The surface this binder covers is a patch where helices meet loops, mixing aromatic and aliphatic side chains with acidic residues, serines and exposed backbone. It belongs to a LysR substrate-binding domain-containing protein from Phyllobacteriaceae.

The target sequence, possibly a single domain of that protein: MLVVSVPFSLAELWLAPKLAKLLEFFPHIAFDIRVEDDPIDLARQNIDLRISYGEYHYPALKVVPLMHDAVLPMCAPTFWQTHGNDAFNLADIHESQFIHTNWGPHYVSHPTWADWFSQIGSSRRVDPSQGRRVGLSSLAVSSARLGLGIALGQKTVALGDLEAGRLISLSSVSVPLGHPYCAFIPRSKSEREDIKQLVDLLSDSPGL

The starting design, an 80-residue minibinder: SSAYVRALTELAKLVADGSPSARRRAVALAKRIVRYAARREDDDDGSASIANQREIAANYASSTLRYNGVDVDELIRRAR

Modelled complex:
Amino acid sequence: MLVVSVPFSLAELWLAPKLAKLLEFFPHIAFDIRVEDDPIDLARQNIDLRISYGEYHYPALKVVPLMHDAVLPMCAPTFWQTHGNDAFNLADIHESQFIHTNWGPHYVSHPTWADWFSQIGSSRRVDPSQGRRVGLSSLAVSSARLGLGIALGQKTVALGDLEAGRLISLSSVSVPLGHPYCAFIPRSKSEREDIKQLVDLLSDSPGL
Amino acid sequence: SSAYVRALTELAKLVADGSPSARRRAVALAKRIVRYAARREDDDDGSASIANQREIAANYASSTLRYNGVDVDELIRRAR
């Protein structure tokens, strides 16, 4: 039994697509994949491995950076068809069309639309109170997929939708997340070969 | 509307269809979009909107081609 805890957006949109390959690598291991928000008590819940954004969550645990991510603007083709005309420009889109992700107080240094516009040298201010606000990155990406606006979505979370053409990238400019996704391992378990192999496998995730 | 917006619209419909014939048509259309955009990359006619539409359409078409196993870098190199 290998108990892995992961936030919802990463569980559904990053880890789930990898499960078939993980089962091939570990044919004799039973996985228990739990979806939880930080903070959690790994020892009390018998969790072998926690994956989350931000290396700062569990200073008493062994911390292994897995990967870095970035955000970029994305929308559904149906949204582009409605709002992408000869004059389409993100600087000209009405503020109500932007989707804002509320990451909560435990996830610091995540990029905003203001950070993205600053990255392209734009003085545009985007007022979060004028747009749609959601509490999960996966919900922001899902809302964009449904044509409900433009999300500032993580490449890792949106990878499947971008590859399948359900989402369009609206710019090649991305803003890095302020911290990596990390694995957190109880120190008493850090030398288990199955955990080390899983962490190594997850660290080799290809970028797009 | 521009040729890029119209081409992107058609490509998106073919991708959403997903049938074998739609997929073949999507690949063919995506190749045309990438070739056309590559030939205009250095041809700045002064419109930031057209340049943006070219980038978006080319990126979507390139993603479609990669999803279907086409070597996009080779395609762009030959289009120049």

All structures and binding effects here are inferred by computation, not observed. Each round makes replacements in the parent sequence, meaning the best design so far.

What does Asn52Tyr + Tyr67Leu do in the binder's third helix? Predicted binding is greatly reduced. In the parent, Asn52 hydrogen-bonds to the backbone of target Phe88, and Tyr67 rests against target Glu163 and Ala164. The variant cannot be placed reliably on the target, and neither replacement can be blamed alone.

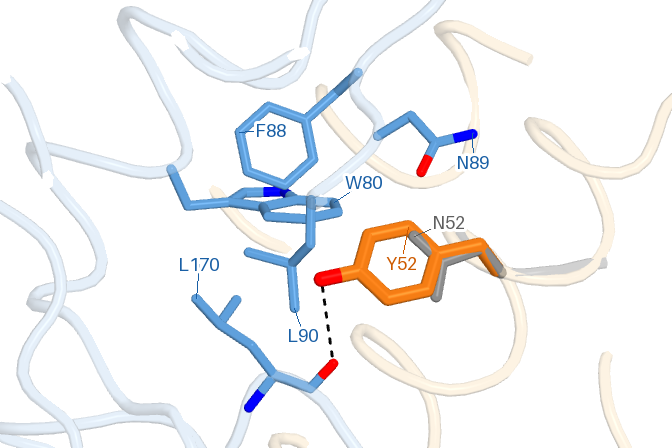
Asn52Tyr near target Phe88 and Asn89, with the old side chain gray, the new one orange and target residues blue. Here and below, any dashes link polar atoms that lie close in one sampled model; the discussion ignores those that don't recur across predictions.

How does Ile56Val + Tyr60Gly fare in the same helix? It ranks far worse. Ile56 normally touches target Trp80 and Leu170, while Tyr60 lies against target Ile168 and hydrogen-bonds to the backbone of target Gly165. No dependable complex emerges, perhaps because glycine removes the ring and loosens the helix, though the two effects are not separated.

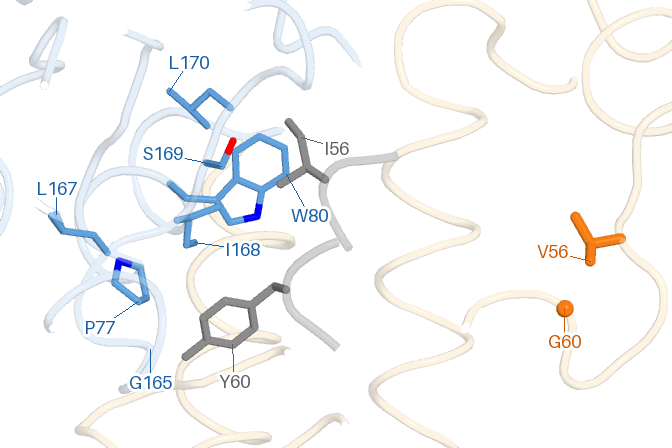
Ile56Val + Tyr60Gly laid onto the parent's pose, near target Trp80, Gly165 and Ile168.

What about Ser49Gly, earlier in that helix? It is predicted to diminish binding sharply. Ser49 hydrogen-bonds to the backbone of target Asp86 and touches target Ala87. With glycine the binder's placement becomes uncertain, suggesting that this parent relies on that link to the loop.

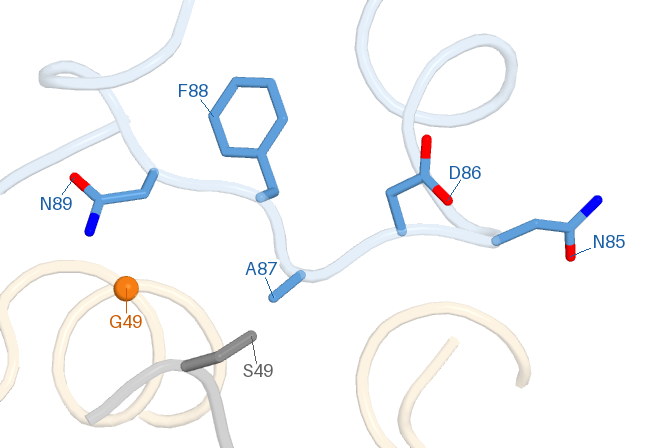
Ser49Gly beside target Asp86 and Ala87.

Where does Thr9Ser + Tyr67Arg land? It ranks worse. In the first helix, Ser9 keeps threonine's contact with target Gln81. Arg67 hydrogen-bonds to the backbone of target Glu163 and Ala164 but loses tyrosine's packing against Glu163. The new bonds apparently fail to repay what the pair gives up.

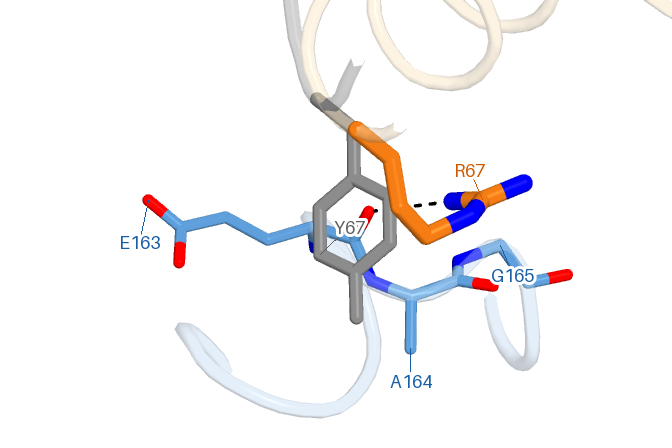
Tyr67Arg beside target Glu163 and Ala164.

What happens with Leu8Met + Ala12Gly in the first helix? Predicted binding falls steeply. Leu8 sits against target Trp80 and Ile168, and Ala12 against target Pro77. A more flexible side chain and a missing methyl group could each disturb that hydrophobic fit, but there is no trustworthy arrangement to inspect.

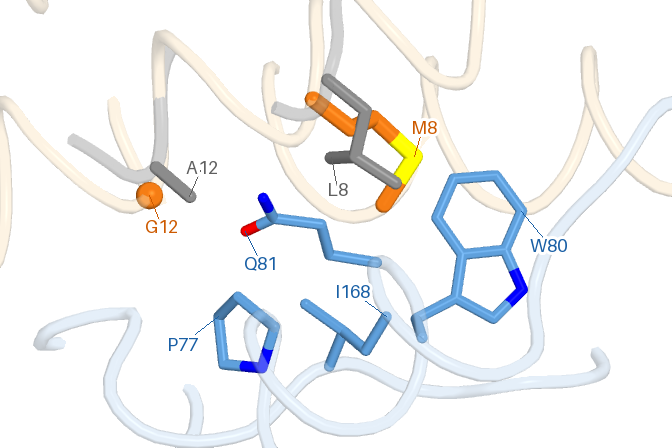
Leu8Met + Ala12Gly near target Pro77, Trp80 and Ile168.

And Leu8Phe alone? It ranks far worse, with no reliable docking. Phenylalanine is hydrophobic too, so the likely problem is shape: a rigid ring may not fit where leucine meets target Trp80 and Ile168.

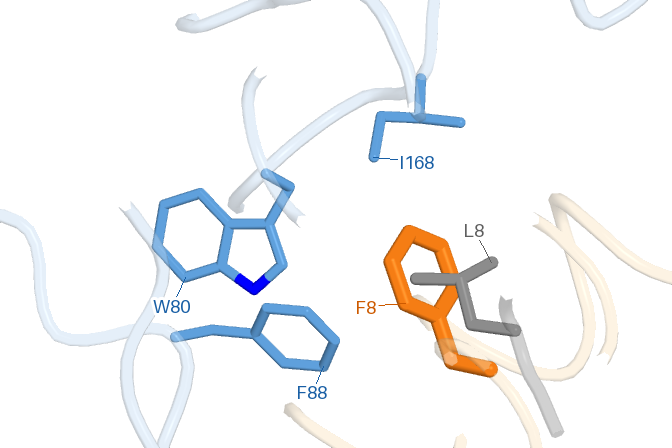
Leu8Phe near target Trp80, Phe88 and Ile168.

How does Ile56Phe compare? Predicted binding is heavily reduced. The ring may crowd the space isoleucine fills beside target Trp80 and Leu170, although the modelled complex is too uncertain to show this.

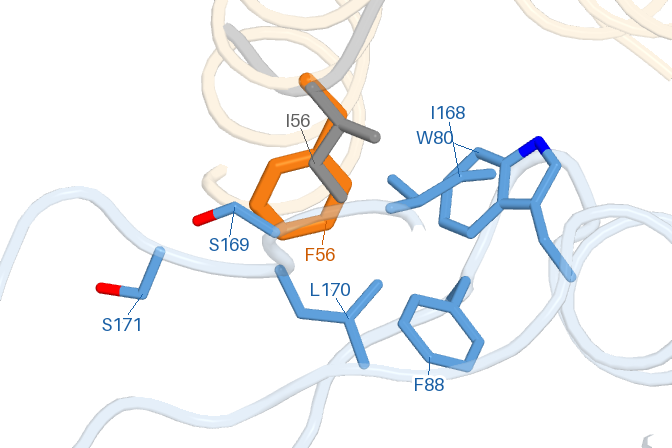
Ile56Phe laid onto the parent's pose, near target Trp80, Phe88 and Leu170.

What comes of Ser1Lys + Leu8Tyr + Ser63Tyr? The trio ranks far worse, leaving the starting design as the parent sequence. There, terminal Ser1 only grazes target Asp86, Leu8 meets target Trp80 and Ile168, and Ser63 in the third helix hydrogen-bonds to the backbone of target Leu162. The variant finds no convincing position. A ring at binder position 8 is a plausible suspect, given Leu8Phe.

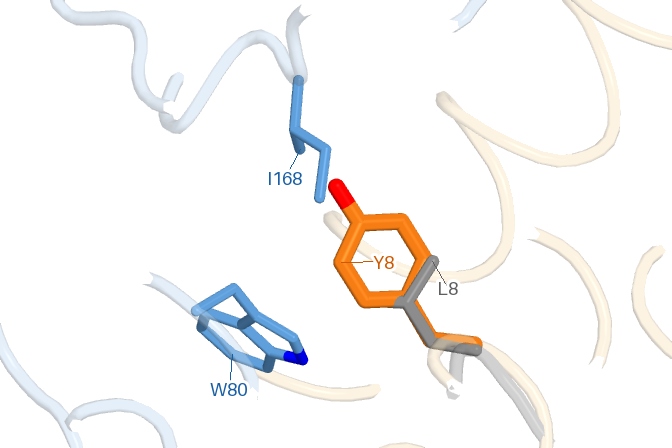
Leu8Tyr laid onto the parent's pose, near target Trp80 and Ile168.

What does Gln53Ala + Ala57Val + Ser63Tyr do in the third helix? Predicted binding is improved, and this becomes the parent sequence. Ala53 gives up glutamine's hydrogen bond to the backbone of target Asp86, but still touches that residue and now meets target Trp80. Tyr63 trades serine's hydrogen bond for packing against target Leu162 and Glu163, while Val57 makes no consistent contact. Elsewhere, binder Tyr4 and Val5 gain contacts with target Asp86 and Gly84 respectively, and binder Tyr67 leaves target Ala164. Added packing may outweigh the lost bonds, but the credit belongs to the group.

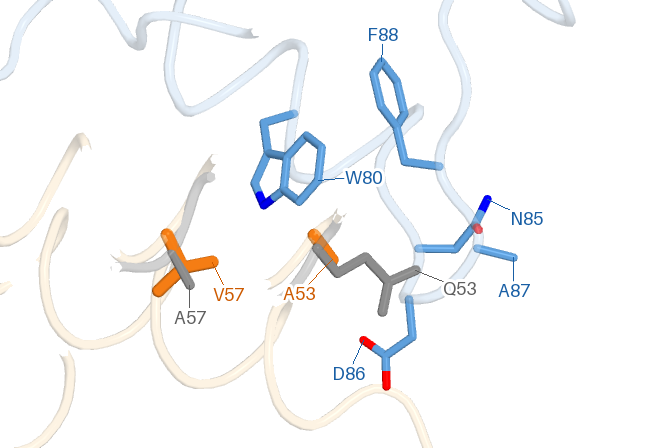
Gln53Ala + Ala57Val near target Trp80, Asp86 and Phe88.

How does this parent respond to Ile56Ala? The variant ranks far worse. Isoleucine here reaches target Trp80, Phe88 and Leu170, whereas alanine reaches only Leu170, probably leaving the hydrophobic patch underfilled. New contacts from binder Glu55 to target Ser171 and binder Asn59 to target Ser169 do not compensate.

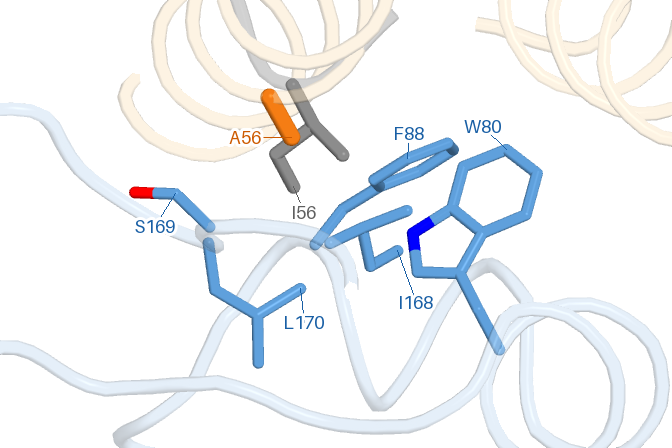
Ile56Ala near target Trp80, Phe88 and Leu170.

What about Ile56Phe in this background? It is again predicted to diminish binding greatly. The ring touches target Phe88, Leu170 and Ser171 but not Trp80. The binder shifts, its Tyr4 leaving target Asp86 and its Val5 leaving target Trp80, which suggests the ring is too bulky.

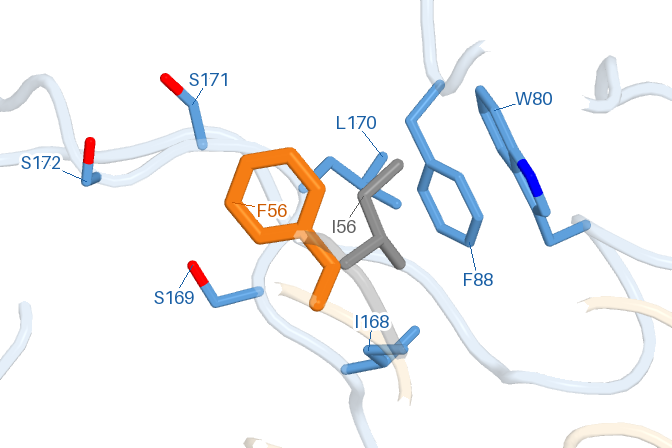
Ile56Phe near target Phe88, Leu170 and Ser171.

What is the effect of Ala3Arg in the first helix? Predicted binding is essentially unchanged, so the parent stays. Either residue hydrogen-bonds to target Asp86 through its backbone, which may explain why the side chain matters little.

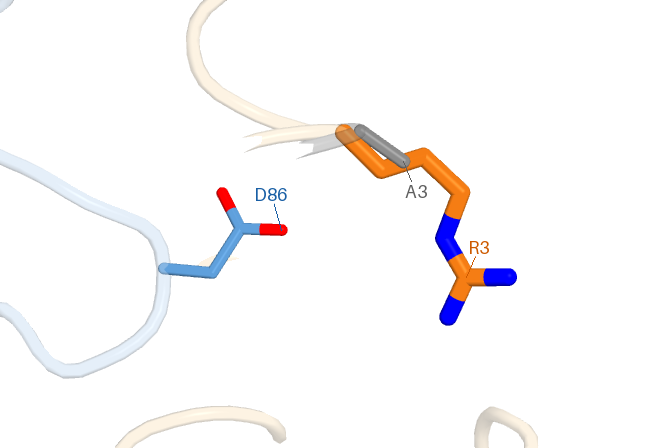
Ala3Arg beside target Asp86.

How does Ser49Gly + Ile56Val fare? It is predicted to boost binding, and both replacements carry forward. Ser49 already lacks its original hydrogen bond in this parent, so glycine, which just brushes target Asp86 and Ala87, may cost less than before. Val56 keeps target Phe88 and Leu170 but releases Trp80. The binder shifts: its Val5 and Leu8 meet target Phe88, and its Ser2 takes over from Tyr4 in hydrogen-bonding to target Asp86. Both replacements appeared in earlier losing variants, so context evidently matters.

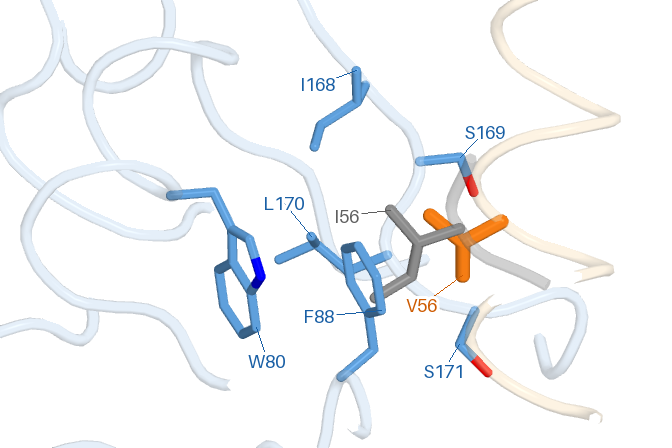
Ile56Val near target Trp80, Phe88 and Leu170.

Where does Tyr67Glu land? It ranks far worse. Tyrosine lies against target Glu163 and Ala164; glutamate loses Ala164 and brings its negative charge close to Glu163. Repulsion is a likely cause, and the binder moves, drawing its Val5 and Leu8 off target Phe88.

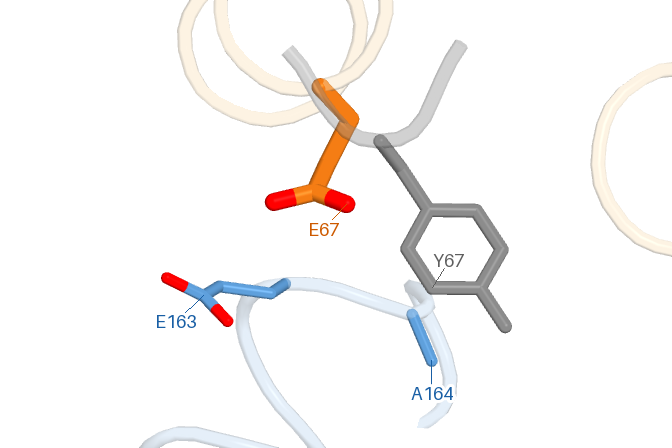
Tyr67Glu beside target Glu163 and Ala164.

What does Ala58Ser do in the third helix? Predicted binding is improved, and Ser58 joins the parent sequence. Neither residue touches the target consistently, so the contacts do not explain the gain.

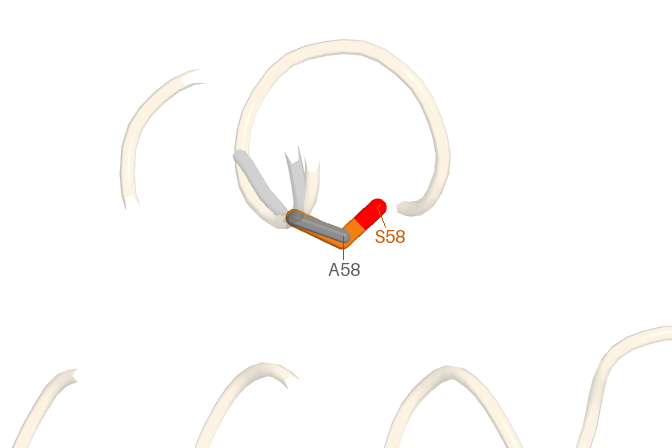
Ala58Ser, with no target residue near enough to draw.

What happens with Thr9Asn + Val56Ile? Predicted binding drops sharply. Asn9 only skims target Gln81, where threonine packed. Ile56 regains target Trp80 but loses Ile168, and the binder shifts so that its Val5 and Leu8 leave target Phe88. That lost packing may be the cost, though either replacement could be responsible.

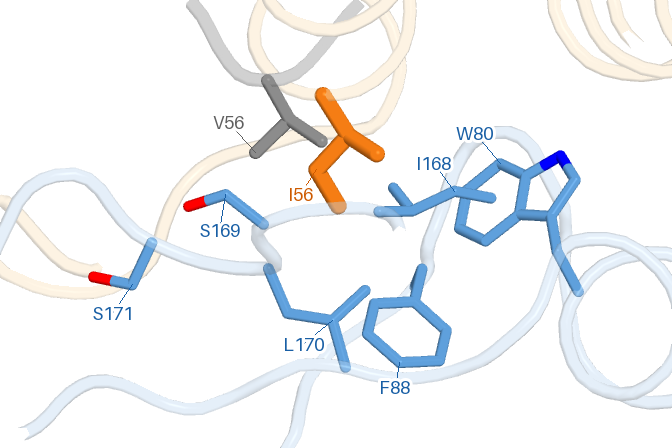
Val56Ile near target Trp80, Phe88 and Ile168.

The best design overall carries Ser49Gly + Gln53Ala + Ile56Val + Ala57Val + Ala58Ser + Ser63Tyr. It ranks far better than the start, and its interface is predicted with confidence.

Its sequence: SSAYVRALTELAKLVADGSPSARRRAVALAKRIVRYAARREDDDDGSAGIANAREVVSNYASYTLRYNGVDVDELIRRAR

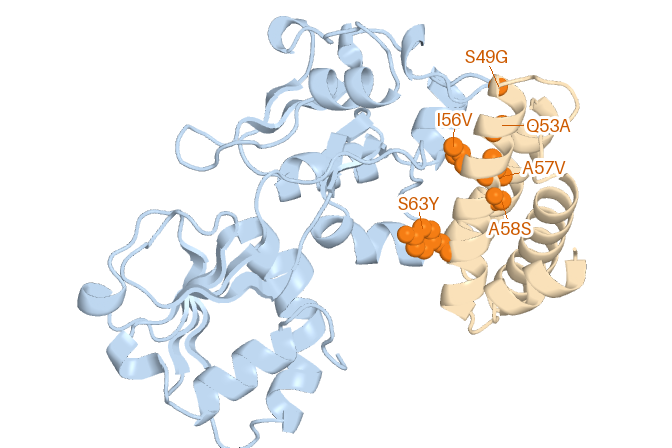
The whole final complex, with the target pale blue, the binder pale orange and side chains that differ from the start as orange spheres.

The predictions favor a binder that gathers modest hydrophobic side chains around target Phe88, Ile168 and Leu170, here Val5, Leu8, Ala53, Val56 and Val57. Binder position 56 looks especially sensitive to size, suiting a branched residue, with valine in the best design. The binder's rings sit farther along the third helix, where Tyr60, Tyr63 and Tyr67 cover target Leu162 through Gly165. At the edges, the binder's small Thr9 and Ala12 meet target Gln81 and Pro77, while its polar Asn52 and Glu55 hydrogen-bond to the target's Ala87 backbone and Ser172.

The predictions argue against rings at binder positions 8 and 56, alanine at 56, and a negative charge at 67 facing target Glu163. They also favor keeping serine at binder position 49 for as long as it hydrogen-bonds to the target's loop.